Scientist: The target is a DUF4274 domain-containing protein from Alphaproteobacteria: MDTAGTMELEPDYRRLKAAWELGYRNREDALHLLFLAWMHWADPPFVTGMTDDPDAENLWLAIFSYFDGEDSADAEFLHVAGLMACIFPWGLGDEVEWASRATRMKERSLDLKPDGFSPEDFLGRSDYGDYFAHQARVSAAQ

The starting antibody Fv, numbered sequentially along its heavy (H:) and light (L:) chains, is: VH: EVKLEESGGGLVQPGGSMKLSCAASGFSSSGRFMDWVRQSPEKGLEWVAEISNKLQNYATNYAESVKGRFTISRDDSRSVVYLQMNNLKPEDTGIYYCTGYQLAYWGQGTTLTVSS VL: DIVLTQSPASLAVSLGQRATISCRASESITVEGYTGLNWFQQKAGQPPKFLIYAASNLVSGVPARFSGSGSGTDFSLIIHPVEEDDTAVYFCQQRYRSPITFGGGTKLEIK

In silico complex, binder last:
Amino acid sequence: MDTAGTMELEPDYRRLKAAWELGYRNREDALHLLFLAWMHWADPPFVTGMTDDPDAENLWLAIFSYFDGEDSADAEFLHVAGLMACIFPWGLGDEVEWASRATRMKERSLDLKPDGFSPEDFLGRSDYGDYFAHQARVSAAQ
Amino acid sequence: EVKLEESGGGLVQPGGSMKLSCAASGFSSSGRFMDWVRQSPEKGLEWVAEISNKLQNYATNYAESVKGRFTISRDDSRSVVYLQMNNLKPEDTGIYYCTGYQLAYWGQGTTLTVSS
Amino acid sequence: DIVLTQSPASLAVSLGQRATISCRASESITVEGYTGLNWFQQKAGQPPKFLIYAASNLVSGVPARFSGSGSGTDFSLIIHPVEEDDTAVYFCQQRYRSPITFGGGTKLEIK
């Protein structure tokens, strides 16, 4: 992940988290907040440039539940949540369990959207989009 | 400023017990997994134990070499992590580091010597 | 357990030259473009210090003369140009899969 692209994440995180806490539920904002909470929780502050937030893991799980978790009908949510869980399963709970759940989310995402996701699906969507466009490029090159 | 301070090391005979402490400050240690890593000339750096946070019900994991003998615990109200070590063996000798935030932060270490 | 094998065990490099340290994992530690391989620097009498995360990302405050590369099973730490302050032992470390494991270390000396 490009640390230069993540250095300015904190204002967006705080704004989206505040809106979430007030009860606002917008799909695009929820996807962005899921990613930003993951960045806060999964990577150390000296990597991301973000402040320490002890609530980040709980926020990630709350948004995960909001989308119905691995039972979601949202192919994009399953794709991005599956990737996040696949990279750091030990940080979410039992490592074996979460690695297995990540695999199932990836499979279900492909069942719902057989063509998968391309970098174009993420263009113009802020740091969330930049990250997952990059991941789509890396996956295509394999 | 992030600070991890280990204490409790010393000289102990084989079969003895020792309890290490790690005081954490400067980051939200209560929300993070915390680890003990030890270092010796013979084995280099070796992960020892991990304890999760309250959200994960303080689940613990241990290196096979210490399983059943060592117990990691934490007191979040004091921001302290402990390592209770029982039935100590000469091969447990080394510098014990408290680490946090996916090994991002390390203390200065405390030395345990297990010798007759 | 994932075994990390570093080479060489020790390395002597002239001031201003290039140092290359290798780390090989016993199985792939790259998943979906993320590589769970980190590098640490340990100077005498000090704890390990985080240097590079996820194979190639410099930790804030680490000089640009440090770089990391690799994916899958083969990784390199490159220091160019080497400076006197770089005398240390360098360790690779993985947490792609529990338990956390470390390489055996590479001692770098500046001649």

Colleague: Every structure and binding effect here is computed, not measured.

Scientist: Is the candidate H:Leu55→Arg/H:Tyr101→Trp/L:Glu32→Ile/L:Tyr53→Trp predicted to bind more tightly than the start?

Colleague: No, about as tightly, so the start remains the parent sequence. H:Arg55 adds a salt bridge to target Glu57, and H:Trp101 packs more broadly, reaching target Trp41 and Asp52. But the light chain loses its salt bridge to target Lys106 and its hydrogen bond to Asp43. Gains and losses may cancel.

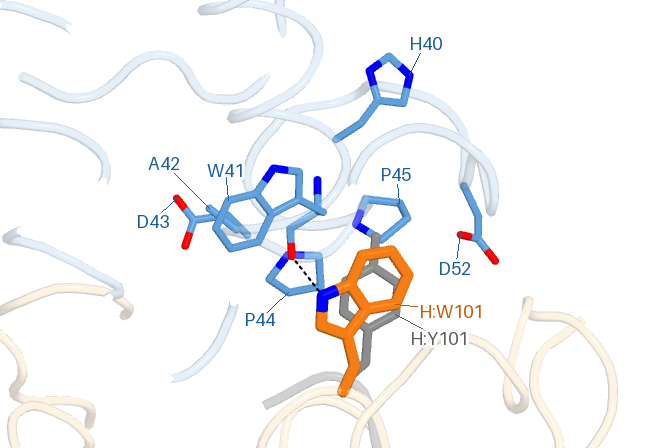
H:Tyr101→Trp near target Trp41, Pro45 and Asp52, with the old side chain gray, the new orange and the target blue. In every panel, a dashed line is a polar contact in that particular model; the discussion ignores those that don't recur across predictions.

Scientist: Is H:Gln56→Phe/L:Val31→Ile/L:Arg97→Lys a predicted improvement?

Colleague: No, a large step backward, with no reliable binding pose. In the parent, H:Gln56 hydrogen-bonds to target Glu57 and the Leu92 and Gly93 backbone, while the other two only graze the target. No single swap can be blamed.

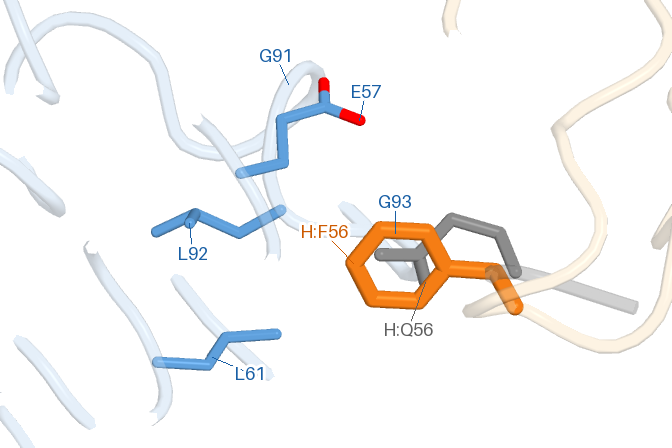
H:Gln56→Phe near target Glu57, Leu61, Leu92 and Gly93.

Scientist: How would you classify the computed effect of H:Ser28→Ala/H:Arg32→Thr/H:Ala104→Thr/L:Glu32→Met on affinity?

Colleague: Strongly detrimental, again without a trustworthy pose. The swaps remove the side chains that bond to target Asp52 and Lys106, and enlarge H:Ala104 beside target Pro44 and Phe46. Losing several polar anchors together is a plausible cause.

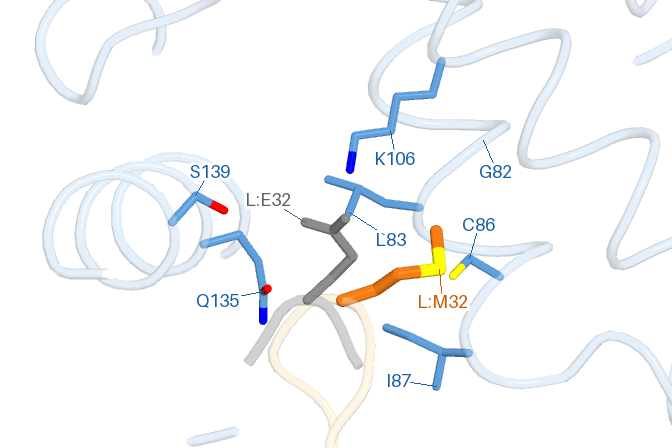
L:Glu32→Met, laid onto the parent's pose, near target Leu83, Lys106 and Ser139.

Scientist: Does H:Arg32→Tyr/H:Gln56→Phe/H:Tyr101→Arg tighten or loosen the modelled complex?

Colleague: It tightens it, and becomes the parent sequence. The salt bridge to target Asp52 passes from H:32 to H:Arg101 in CDR-H3, which keeps the tyrosine's hydrogen bonds to the target's His40 and Asp43 backbone. H:Tyr32 bonds to the backbone of target Asp53. H:Phe56 trades hydrogen bonds for packing against target Glu57, Leu61, Leu92 and Gly93, a partly hydrophobic patch that seems to suit a ring.

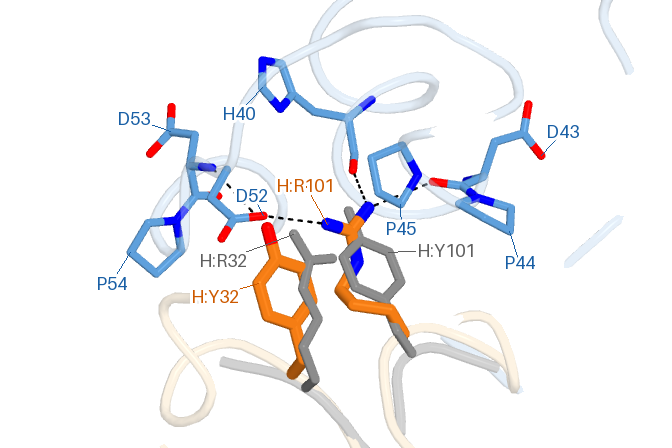
H:Tyr101→Arg and H:Arg32→Tyr near target His40, Asp43, Asp52 and Asp53.

Scientist: Is H:Phe33→Thr/L:Arg95→Trp/L:Tyr96→Leu/L:Arg97→Lys predicted to enhance affinity, reduce it, or neither?

Colleague: Reduce it sharply, leaving no dependable pose. In the parent, H:Phe33 rests on target Gly91 and L:Arg95 on Trp90. Changing three consecutive CDR-L3 residues may disturb that loop. Both candidates carrying L:Lys97 lose their pose, though it never appears alone.

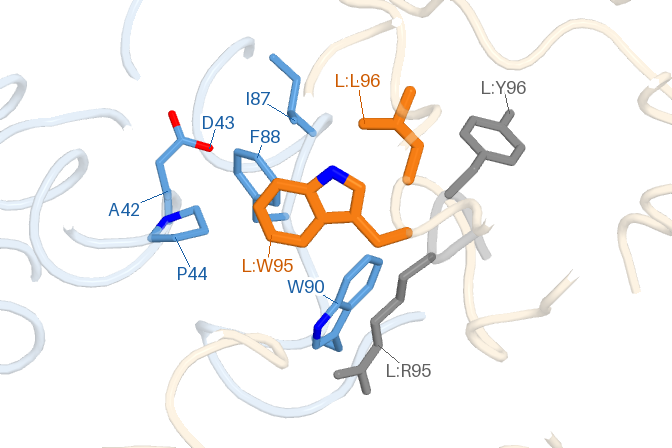
L:Arg95→Trp and L:Tyr96→Leu near target Asp43, Phe88 and Trp90.

Scientist: Does H:Ser52→Lys/H:Asn53→Ser/L:Tyr34→Asn/L:Gly36→Leu undermine the parent's predicted binding?

Colleague: No, it builds on it and becomes the parent. Two idle positions now engage: H:Lys52 reaches the target's Trp90 and Gly93 backbone, and L:Leu36 packs against target Phe88. L:Asn34 gives up Phe88 and Met1 but keeps Ile87, while H:Ser53 makes no lasting contact. The longer side chains plausibly bridge gaps.

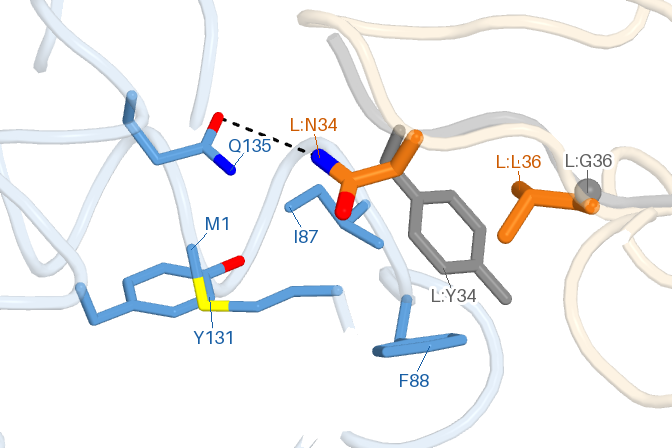
L:Tyr34→Asn and L:Gly36→Leu near target Ile87 and Phe88.

Scientist: Does H:Tyr32→Arg/L:Tyr53→Val/L:Ser98→Asn bind more tightly in the model?

Colleague: No, far less tightly, so the parent stays. H:Arg32 forms a salt bridge to target Asp52 but loses the ring's packing on Asp52 and Pro54. L:Val53 still touches target Val47, and L:Asn98 still bonds to Glu95. The contacts hardly explain so large a drop.

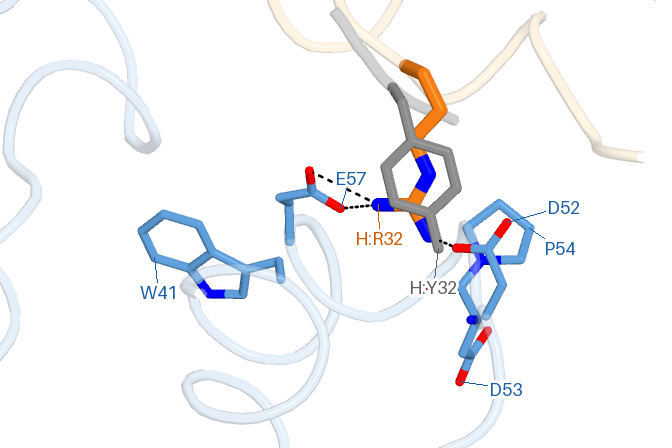
H:Tyr32→Arg near target Asp52, Asp53 and Pro54.

Scientist: Would H:Ser28→Thr/H:Phe33→Arg/H:Leu55→Val/L:Val31→Ile be a predicted improvement?

Colleague: Yes, and it is the new parent. L:Ile31 extends its packing from target Ile87 to Cys86, and H:Ser53 gains a hydrogen bond to target Glu57. Yet H:Thr28 loses its bonds to target Asp52, H:Arg33 leaves Gly91, and H:Val55 leaves Leu61. The contacts explain the gain only partly.

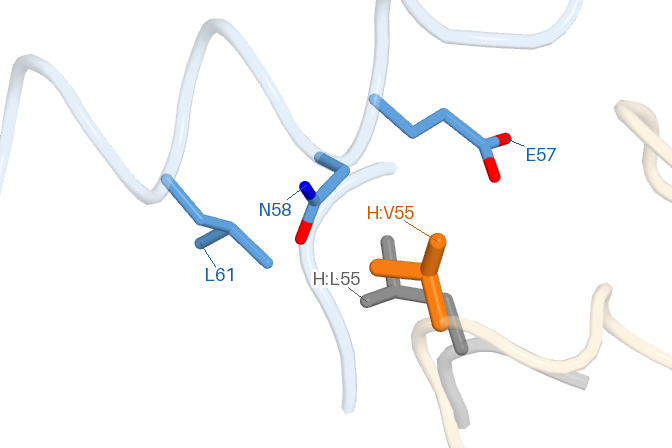
H:Leu55→Val near target Glu57, Asn58 and Leu61.

Scientist: Is H:Tyr32→Met/H:Arg33→Val/H:Arg101→Met/L:Tyr96→Gln enhancing, neutral or detrimental for computed affinity?

Colleague: Strongly detrimental. H:Met101 still packs against target Pro45 but cannot supply arginine's salt bridge or backbone hydrogen bonds. H:Met32 only brushes target Asp52, H:Val33 loses touch, and L:Gln96 bonds to target Ile87 instead of Trp90. Leaving Asp52 without these partners probably hurts.

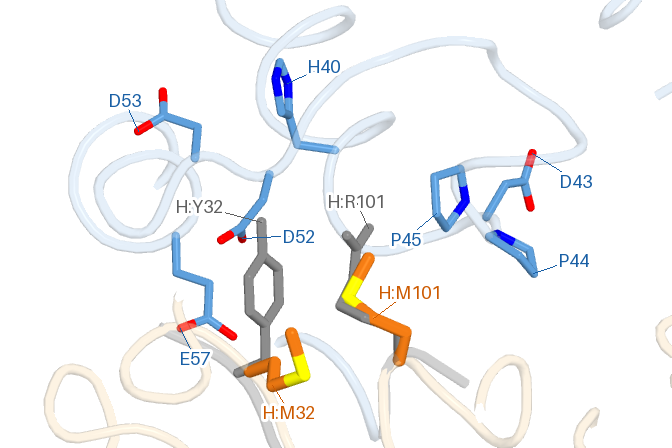
H:Arg101→Met and H:Tyr32→Met near target His40, Pro45 and Asp52.

Scientist: What does H:Val55→Tyr/L:Ile31→Trp/L:Glu32→Asn/L:Arg97→Trp do to the modelled complex?

Colleague: It loosens it. H:Tyr55 and L:Asn32 make new hydrogen bonds, and L:Trp31 keeps its target neighbors. However, three salt bridges vanish: L:32 to target Lys106, L:97 to Glu95 and, indirectly, H:Arg101 to Asp52. The neutral bonds apparently do not compensate.

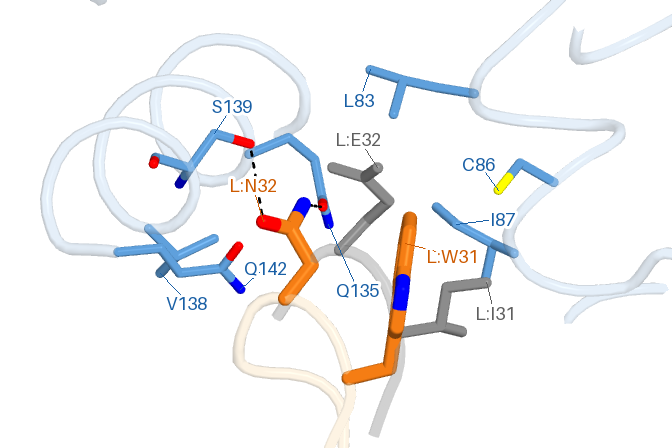
L:Glu32→Asn and L:Ile31→Trp near target Cys86, Ile87, Gln135 and Ser139.

Scientist: How do you classify the predicted affinity of H:Ser53→Arg/H:Arg101→Gly/H:Gln102→Trp/L:Tyr53→Ile?

Colleague: Greatly reduced. H:Arg53 gains a salt bridge to target Glu57, but H:Gly101 loses all of arginine's contacts. H:Trp102 shifts from target Pro44 toward Gly91, and L:Ile53 lets go of Phe46. This again suggests that H:Arg101 is an anchor.

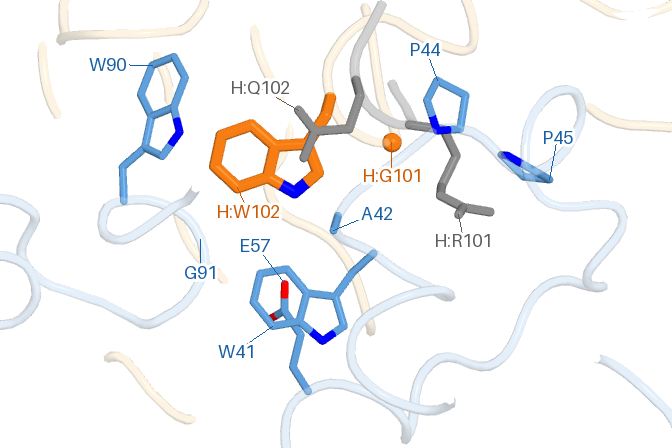
H:Gln102→Trp and H:Arg101→Gly near target Pro44, Pro45, Trp90 and Gly91.

Scientist: Does H:Gln102→Leu/L:Val59→Tyr/L:Arg95→Ile/L:Arg97→Ile undermine what the parent does well in the model?

Colleague: Yes, severely. The two CDR-L3 arginines form salt bridges to target Asp43 and Glu95 and hydrogen bonds to its backbone, which isoleucine side chains cannot do. H:Leu102 also loses target Pro44, while L:Tyr59 keeps Phe46. This acidic surface seems to need the positive charges.

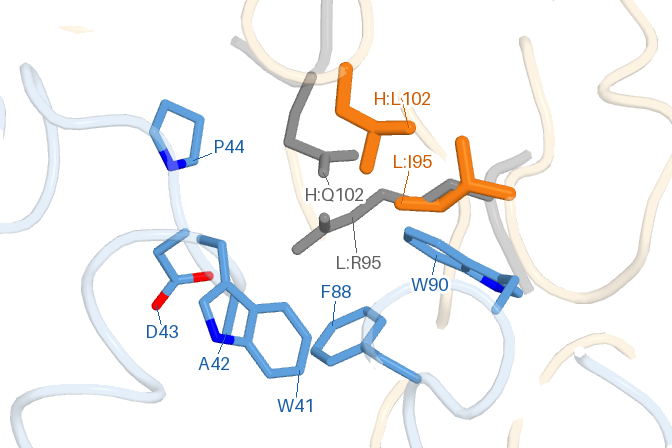
L:Arg95→Ile and H:Gln102→Leu near target Asp43, Pro44, Phe88 and Trp90.

Scientist: Is tighter binding predicted for H:Tyr32→Arg/H:Phe56→Gln/L:Ile31→Val/L:Tyr96→Lys?

Colleague: No, weaker binding. Three swaps restore starting residues. H:Arg32 regains its salt bridge to target Asp52, and H:Gln56 its bond to Glu57, but packing on Leu61 and Leu92 disappears. L:Val31 keeps its contacts, while L:Lys96 loses the backbone bond to target Trp90. Lost aromatic packing may outweigh the polar gains.

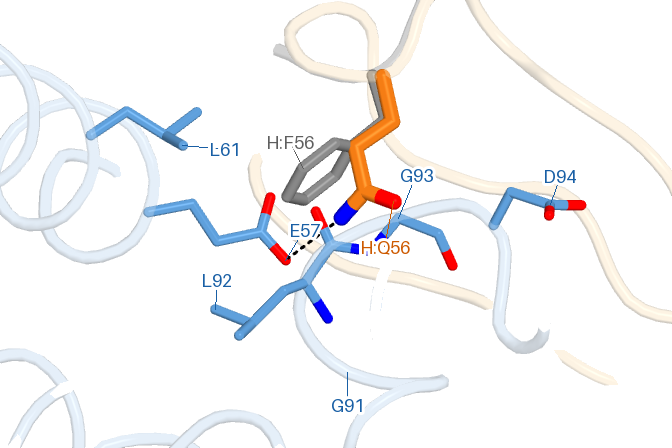
H:Phe56→Gln near target Glu57, Leu61, Leu92 and Gly93.

Scientist: Is H:Thr28→Gln/H:Tyr32→Trp/H:Tyr105→Phe/L:Asn34→Ile expected to improve on the parent?

Colleague: No, it is a large step backward. H:Trp32 loses the bond to target Asp53's backbone, and L:Tyr53 slips off Phe46. Still, H:Trp32 engages target Trp41 and Asp52, H:Phe105 packs against Pro45, and the other two keep their partners. The size of the loss is unexplained.

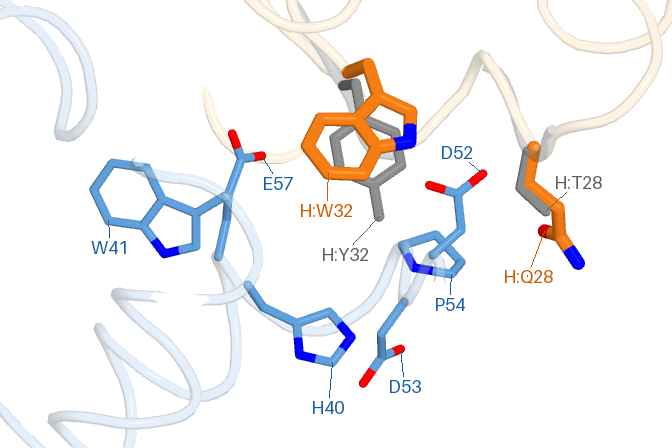
H:Tyr32→Trp and H:Thr28→Gln near target Trp41, Asp52, Asp53 and Pro54.

Scientist: Which design is best overall?

Colleague: The parent formed by the fourth, sixth and eighth candidates' swaps, predicted to bind far better than the start, with a confidently modelled interface: VH: EVKLEESGGGLVQPGGSMKLSCAASGFTSSGYRMDWVRQSPEKGLEWVAEIKSKVFNYATNYAESVKGRFTISRDDSRSVVYLQMNNLKPEDTGIYYCTGRQLAYWGQGTTLTVSS VL: DIVLTQSPASLAVSLGQRATISCRASESITIEGNTLLNWFQQKAGQPPKFLIYAASNLVSGVPARFSGSGSGTDFSLIIHPVEEDDTAVYFCQQRYRSPITFGGGTKLEIK

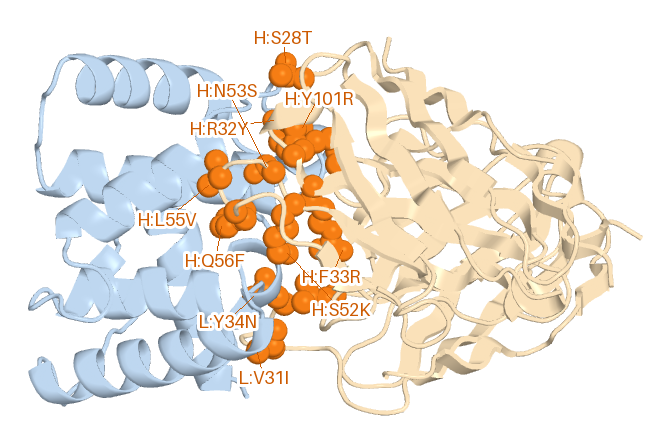
The final complex, target pale blue and binder pale orange, with side chains that differ from the start as orange spheres.

Scientist: What does this target want from a binder?

Colleague: The predictions favor long, positive side chains that pair with the target's acids and also bond to its backbone: H:Arg101 at Asp52, L:Arg95 at Asp43 and L:Arg97 at Glu95. H:Lys52 reaches the backbone of target Trp90, while target Lys106 takes an acid, L:Glu32.

Around these, they favor rings and hydrophobic side chains: H:Tyr32 on target Asp52, H:Phe56 on Leu61 and Leu92, L:Ile31 on Cys86 and Ile87, L:Leu36 on Phe88, and L:Tyr53 on Phe46 and Val47.

They disfavor stripping the charge from those three arginines or, with H:Arg101 present, replacing H:Tyr32, even with another arginine. Every swap comes in a group, so each preference is an inference.